Here is our target, a nucleotidyltransferase domain-containing protein from Bacteroidales: MDRRTLTRDEALELVRKYKRVISARFDVEPKVMMFGSYSKGYANPDSDIDVAVIVPTYGDSKFEISKKLWRDVREVSFLIEPVLMAEDRQSPLYHDVMRTGVAV

And here is our starting nanobody: QVQLVETGGGLVQAGGSLRLSCAASGSTSSIRRTGWFRQAPGKEREFVATIVWIFGLTYYADSVKGRFTISRDNGKNMVYLQMHSLKPEDTAIYYCAARSVDLSLTFRRTKYWGQGTQVTVSS

Modelled complex:
């Protein structure tokens, strides 16, 4: 496997593929945003691709949904680190992602 | 802060088995996944296996699938790499790495590395 740092565009393409893979699990397509080092410009070869998966709500199902999101990483790249977020439970991280992240 | 210590490396004949252990200490509640990487002389460090702590999900490099198993002790901060059917090309320094999430105002995600343990597979 190539150990060089992905370009931002290469990372975004992986995030787009990930969005396509996970979208089948949702009745309403989630908002998917790349954040972290690839979004902010300090990625290195060891960096993960941080991906926010934002839904209107997950209710009591955060654990089950998160597990499926992690399972789907296998279909795309082990570099992906998914984070489930909800519009009805906005956190400081959610606000940072919305401010600095890149939507796909 | 997370500290990682690998043990279990050594010399083994081809076809043999070893089990590596990675002990995590410090702020371990922030760890989301742990992985094993290896680096042979003159080569770049390469991914071997990873386990997602909360879900127990595992991922392997193609070169080790079916021969290596990553596992975690749920009650302890221990991650293991069980290696079977070892080949001379598995010779490397094996590193444990942990990815933690800092939910502070910086939102920094940090990767921590152990010191490494030598695995040598003789023909």
């Amino acid at each position: 496997m190539d150990r060089r740092t992905l370009t931002r565009d290469e990372a975004l393409e992986l995030v787009r593929k990930y969005k396509r893979v996970i979208s089948a699990r949702f009745d309403v397509e989630p908002k998917v945003m790349m954040f972290g080092s690839y979004s902010k410009g300090y990625a290195n070869p060891d960096s993960d691709i941080d991906v926010a998966v934002i839904v209107p709500t997950y209710g009591d199902s955060k654990f089950e949904i998160s597990k499926k999101l992690w399972r789907d990483v296998r279909e795309v790249s082990f570099l992906i680190e998914p984070v489930l977020m909800a519009e009805d439970r906005q956190s400081p991280l959610y606000h940072d992602v919305m401010r600095t992240g890149v939507a796909v | 802060q997370v500290q990682l210590v690998e043990t279990g490396g050594g010399l083994v004949q081809a076809g043999g088995s070893l089990r590596l252990s990675c002990a995590a200490s410090g702020s371990t509640s922030s760890i989301r996944r742990t992985g094993w990487f290896r680096q042979a002389p003159g080569k770049e460090r390469e991914f071997v296996a990873t386990i997602v702590w909360i879900f127990g999900l595992t991922y392997y490099a193609d070169s080790v699938k079916g021969r290596f198993t990553i596992s975690r002790d749920n009650g302890k901060n221990m991650v293991y790499l069980q290696m079977h059917s070892l080949k001379p090309e598995d010779t490397a320094i094996y590193y444990c790495a942990a990815r933690s999430v800092d939910l502070s105002l910086t939102f920094r995600r940090t990767k921590y590395w152990g010191q490494g343990t030598q695995v040598t597979v003789s023909s």

We number each chain sequentially, without an antibody scheme. All the structures and outcomes we discuss come from computation, not experiment.

The site includes a helical face carrying the target's Phe63, Ser66, Lys67, Trp70, Arg71 and Arg74, and an acidic patch formed by Asp46, Asp48, Asp50 and Glu81. The nanobody's CDR2 loop lies along the helix, while arginines from CDR1 and CDR3 meet the acids. Each mutant is compared with the best design so far, which we call the parent sequence.

## Mutant 1: positions 59 and 99

We begin with Tyr59 to Val in CDR2 and Arg99 to Tyr in CDR3, a pair predicted to be damaging. In the parent sequence, Tyr59 rests against the target's Arg74, and Arg99 forms a salt bridge with its Asp48. The mutant cannot be placed reliably, so we can only suspect the lost ring or the lost charge.

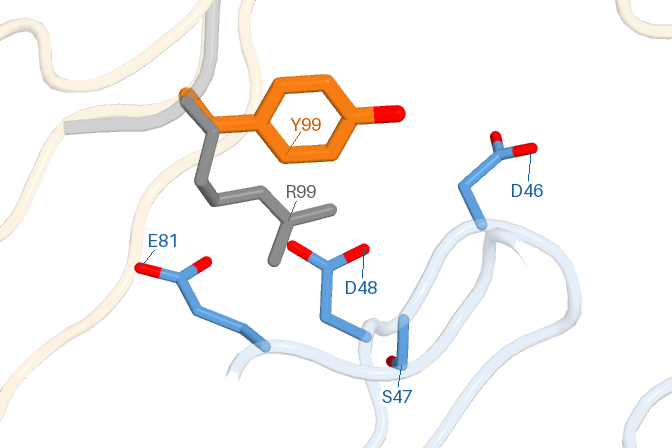
Arg99 to Tyr near the target's Asp46, Asp48 and Glu81, with the old side chain gray, the new one orange and target residues blue. Only one of the repeated predictions is pictured each time, with dashes for its possible hydrogen bonds; the text counts only contacts that most of the models share.

## Mutant 2: position 57

Leu57 to Ile, in CDR2, is predicted to be advantageous. Leucine touches the target's Lys67, Trp70 and Arg71; isoleucine keeps only the last two, but nearby Tyr59 now reaches the target's Val73. Branching closer to the backbone may seat the loop better against the helix. This becomes our parent sequence.

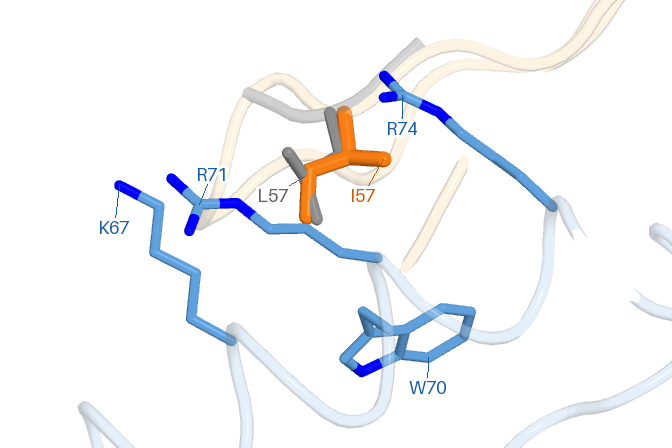
Leu57 to Ile beside the target's Lys67, Trp70, Arg71 and Arg74.

## Mutant 3: positions 55 and 57

With Phe55 to Gly and Ile57 to Leu, we expect a much weaker binder. Phe55, in CDR2, normally nestles among the target's Phe63, Ser66, Lys67 and Trp70. Glycine has no side chain to fill that space, and no dependable complex emerges. Reversing our previous gain probably adds to the cost.

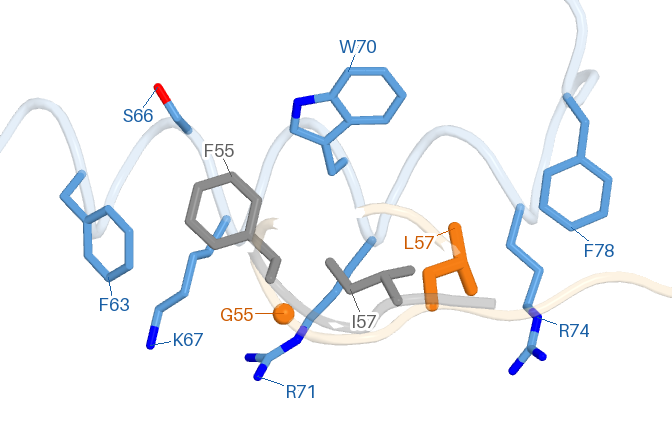
Phe55 to Gly and Ile57 to Leu, facing the target's Phe63, Lys67, Trp70 and Arg71.

## Mutant 4: positions 58 and 99

Thr58 to Pro, in CDR2, with Arg99 to Phe is computed to be unfavorable. Thr58's backbone hydrogen bonds to the target's Arg74, which proline only grazes. Arg99 by now bridges the target's Asp48, Asp50 and Glu81, whereas uncharged phenylalanine finds no lasting partner. Either loss could matter.

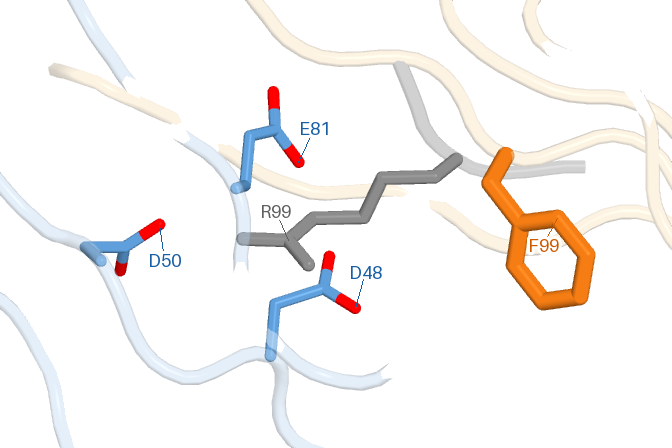
Arg99 to Phe by the target's Asp48, Asp50 and Glu81.

## Mutant 5: positions 55 and 99

Next come Phe55 to Leu and Arg99 to Lys, together predicted to diminish binding sharply. The mutant's placement is too uncertain to read contacts. Leucine stays hydrophobic but lacks the flat ring, and lysine stays positive but lacks arginine's broad hydrogen-bonding head, so general resemblance may be insufficient at one or both positions.

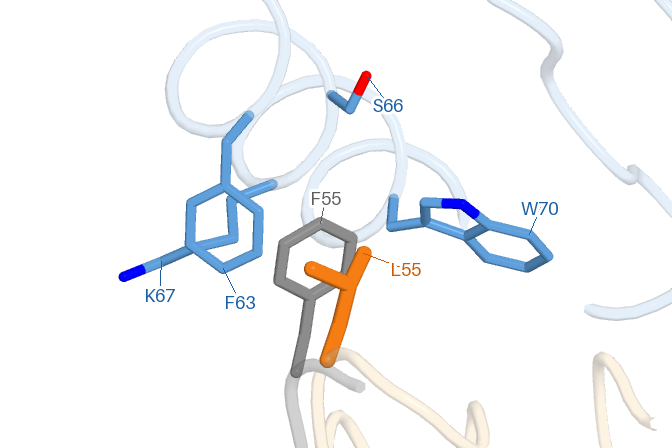
Phe55 to Leu among the target's Phe63, Ser66, Lys67 and Trp70.

## Mutant 6: positions 52 and 55

Val52 to Ile plus Phe55 to Ser is far inferior by the score. Both original CDR2 residues lean on the target's Trp70, and again we get no trustworthy arrangement. Small, polar serine seems a poor substitute for a ring here, though the larger isoleucine could also crowd the tryptophan.

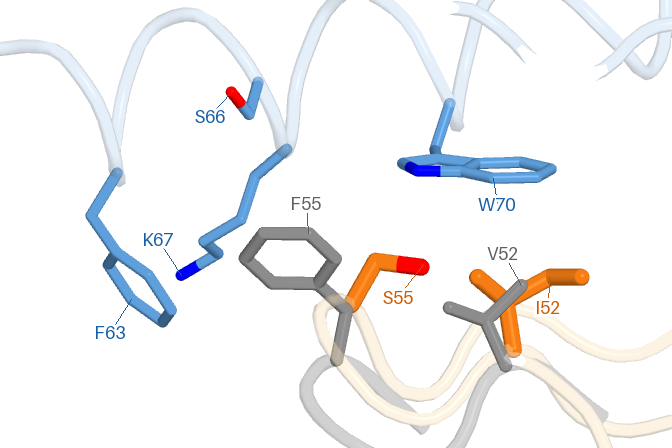
Val52 to Ile and Phe55 to Ser around the target's Phe63, Lys67 and Trp70.

## Mutant 7: positions 54 and 99

Ile54 to Leu and Arg99 to Trp give what is expected to be a weaker binder. In CDR2, leucine preserves the contact with the target's Phe63. Tryptophan hydrogen bonds to the target's Asp48 but cannot replace the salt bridges, and the binder's Arg33 loses its own bridge to that aspartate. Poorer charge pairing is the likelier explanation.

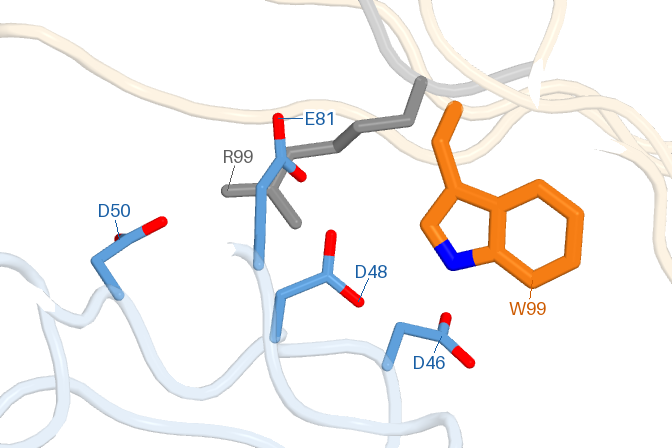
Arg99 to Trp near the target's Asp46, Asp48, Asp50 and Glu81.

## Mutant 8: position 58

Thr58 to Ile, on its own, is predicted to be damaging. The backbone hydrogen bond to the target's Arg74 gives way to a glancing contact, as it did with proline. Threonine may therefore help hold the backbone where that bond can form.

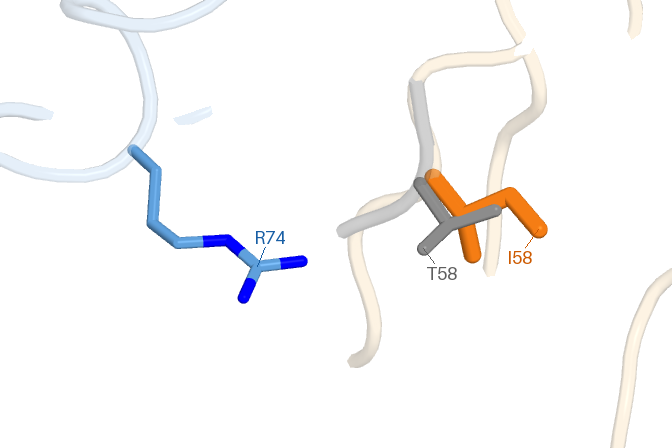
Thr58 to Ile next to the target's Arg74.

## Mutant 9: positions 54 and 55

The combination of Ile54 to Tyr and Phe55 to Glu is inferior by the score. Tyrosine scarcely reaches the target's Phe63, which isoleucine touched. Glutamate retains much of the ring's reach, meeting the target's Phe63, Lys67 and Trp70 and hydrogen bonding to Ser66. However, the binder's Arg33 and Arg99 both lose salt bridges, so the cost may extend beyond CDR2.

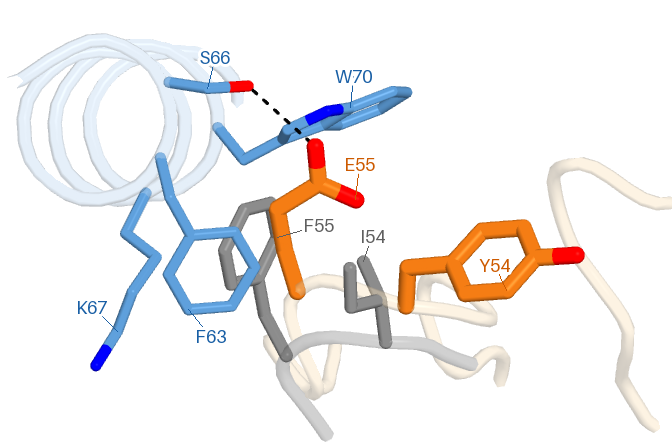
Ile54 to Tyr and Phe55 to Glu against the target's Phe63, Ser66, Lys67 and Trp70.

## Mutant 10: positions 105 and 109

In CDR3, Leu105 to Lys with Arg109 to Asn is predicted to boost binding. Leu105 had no stable contact, and lysine just brushes the target's Leu93. Asparagine gives up arginine's salt bridges to the target's Asp50 and Glu81. Meanwhile, the binder's Leu103 gains the target's Leu93, and its Phe107 moves from Pro92 to Phe35 and Gly36. That repacking may compensate, though the contacts don't clearly explain the gain. We carry both mutations forward.

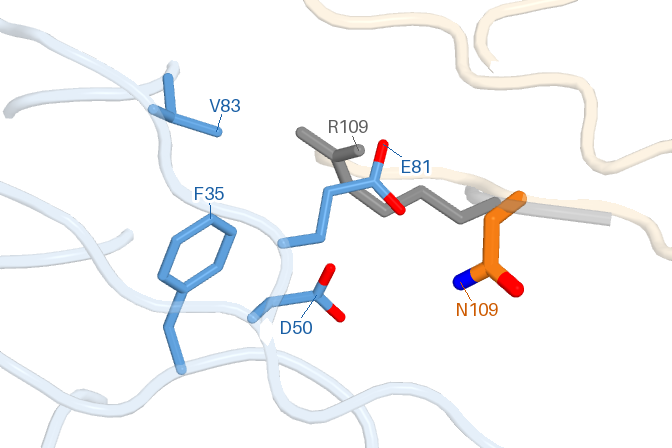
Arg109 to Asn near the target's Phe35, Asp50, Glu81 and Val83.

## Mutant 11: positions 33 and 55

Arg33 to Tyr, in CDR1, and Phe55 to Tyr are computed to be highly unfavorable. Arg33 bridges the target's Asp48, lies against Trp70 and hydrogen bonds to the Phe78 backbone; tyrosine offers only a hydrogen bond to Asp48. Tyr55 keeps all of phenylalanine's neighbors, which points toward position 33 without clearing the added hydroxyl at 55.

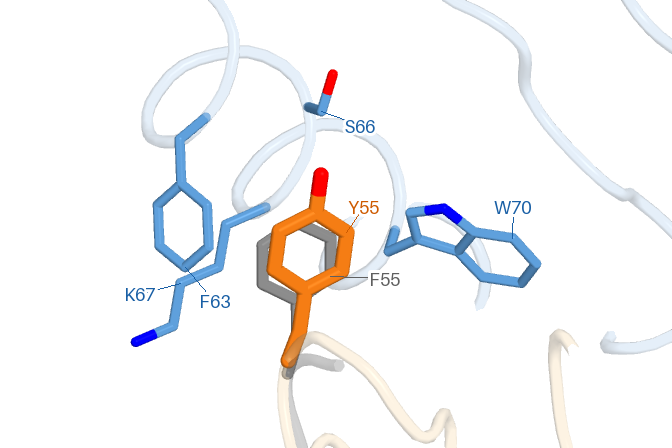
Phe55 to Tyr among the target's Phe63, Ser66, Lys67 and Trp70.

## Mutant 12: positions 32 and 109

Now take Arg32 to Ile, in CDR1, with Asn109 to Arg: we expect a stronger binder. Arg32 hardly met the target's Trp70 and Glu81, but isoleucine fits against both. The restored Arg109 touches the target's Phe35 and bridges Glu81, and the binder's Lys111 picks up the target's Asp48. Together these plausibly outweigh losing the recent Leu103 and Phe107 contacts. This is our new parent sequence.

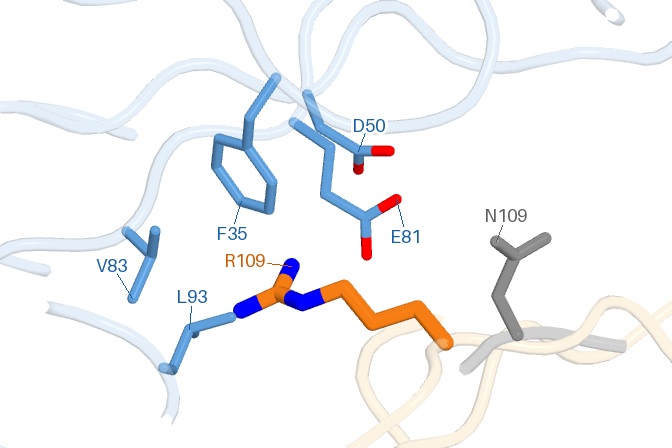
Asn109 to Arg beside the target's Phe35, Asp50, Glu81 and Leu93.

## Mutant 13: positions 59 and 109

Tyr59 to Lys with Arg109 to Gly is predicted to be severely damaging. Tyr59 spans the target's Trp70, Val73 and Arg74 and hydrogen bonds to the Trp70 backbone. Lysine meets the target's Phe78 instead, glycine loses Arg109's contacts, and the nanobody shifts position. Since an earlier parent sequence managed without Arg109, the tyrosine is the stronger suspect.

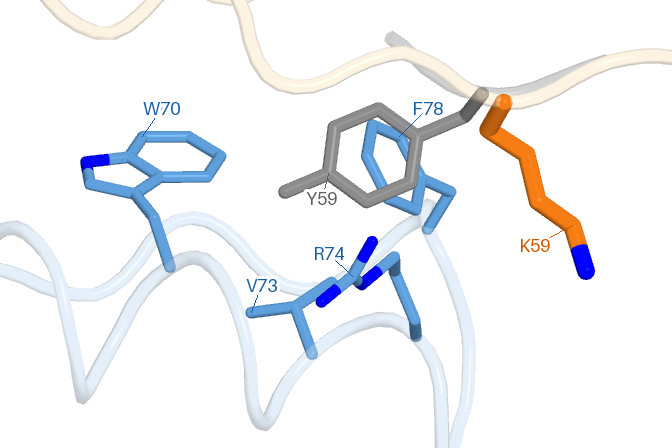
Tyr59 to Lys near the target's Trp70, Val73, Arg74 and Phe78.

## Mutant 14: positions 55 and 57

For Phe55 to Thr with Ile57 to Leu, the prediction is greatly diminished binding. Leucine keeps isoleucine's contacts with the target's Trp70 and Arg71, but of the ring's partners, threonine reaches only Lys67. It is probably too short to cover this surface.

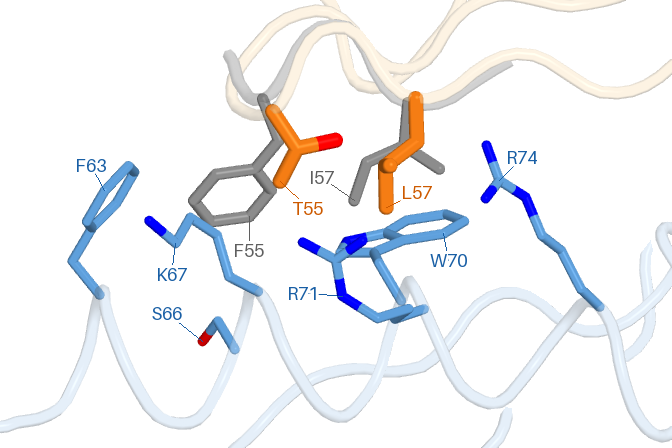
Phe55 to Thr and Ile57 to Leu along the target's Phe63, Lys67, Trp70 and Arg71.

## Mutant 15: positions 55 and 107

Phe55 to Asp and Phe107 to Trp are far inferior by the score. In CDR3, tryptophan keeps the target's Pro92 and adds Ser91. Aspartate holds on to the target's Lys67 and gains a salt bridge with Arg71, but abandons Phe63, Ser66 and Trp70. The new charge pair apparently cannot repay the lost packing.

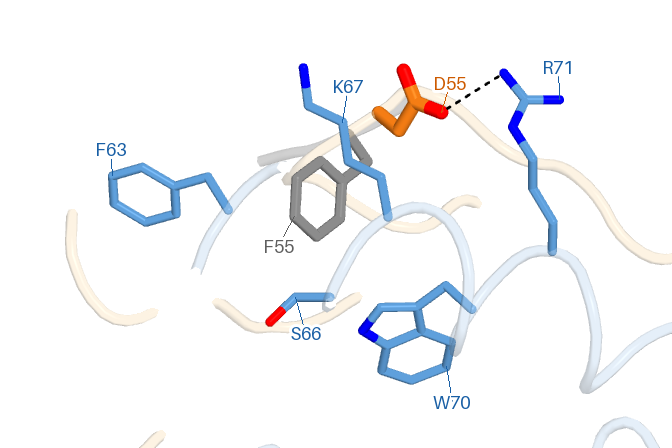
Phe55 to Asp facing the target's Phe63, Lys67, Trp70 and Arg71.

## Mutant 16: positions 32 and 33

Ile32 to His with Arg33 to Val is expected to make a far weaker binder. Histidine still meets the target's Trp70 and hydrogen bonds to Glu81. Valine also touches Trp70, but loses arginine's links to Asp48 and the Phe78 backbone. The binder's Arg99 and Lys111 lose salt bridges too, suggesting that Arg33 supports a wider network.

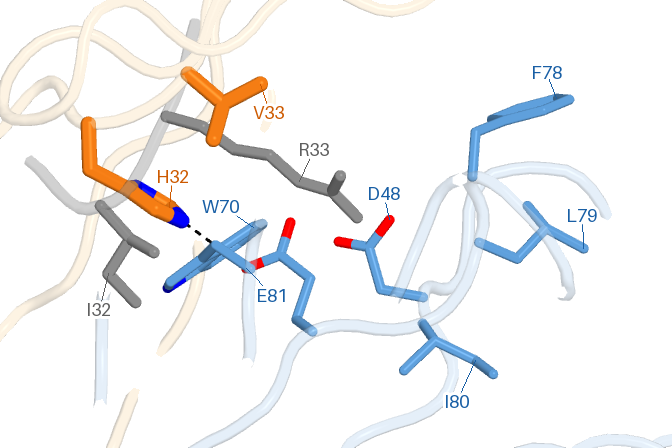
Ile32 to His and Arg33 to Val by the target's Asp48, Trp70, Phe78 and Glu81.

## What this target wants

Our best design is mutant 12, carrying Arg32 to Ile, Leu57 to Ile and Leu105 to Lys: QVQLVETGGGLVQAGGSLRLSCAASGSTSSIIRTGWFRQAPGKEREFVATIVWIFGITYYADSVKGRFTISRDNGKNMVYLQMHSLKPEDTAIYYCAARSVDLSKTFRRTKYWGQGTQVTVSS

It is predicted to be a much stronger binder than the start, with a confidently modelled interface.

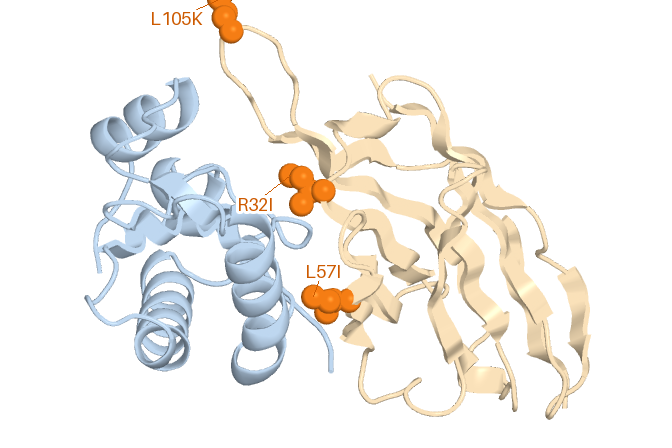
The final complex, with the target pale blue, the binder pale orange and side chains differing from the start as orange spheres.

Along the target's helix, around Trp70, the predictions favor aromatic rings at binder positions 55 and 59, compact hydrophobic side chains at 32, 52, 54 and 57, and threonine at 58. Toward the acidic patch, they favor arginine at 33 and 99, with Arg109 appearing more negotiable. Only positions 57 and 58 were changed alone, so the other preferences, including Lys105, are inferred from paired mutations.

The predictions argue against shrinking Phe55 or Tyr59, trading their packing for charge, disturbing the backbone hydrogen bond at 58, or removing the arginines that pair with the target's Asp48.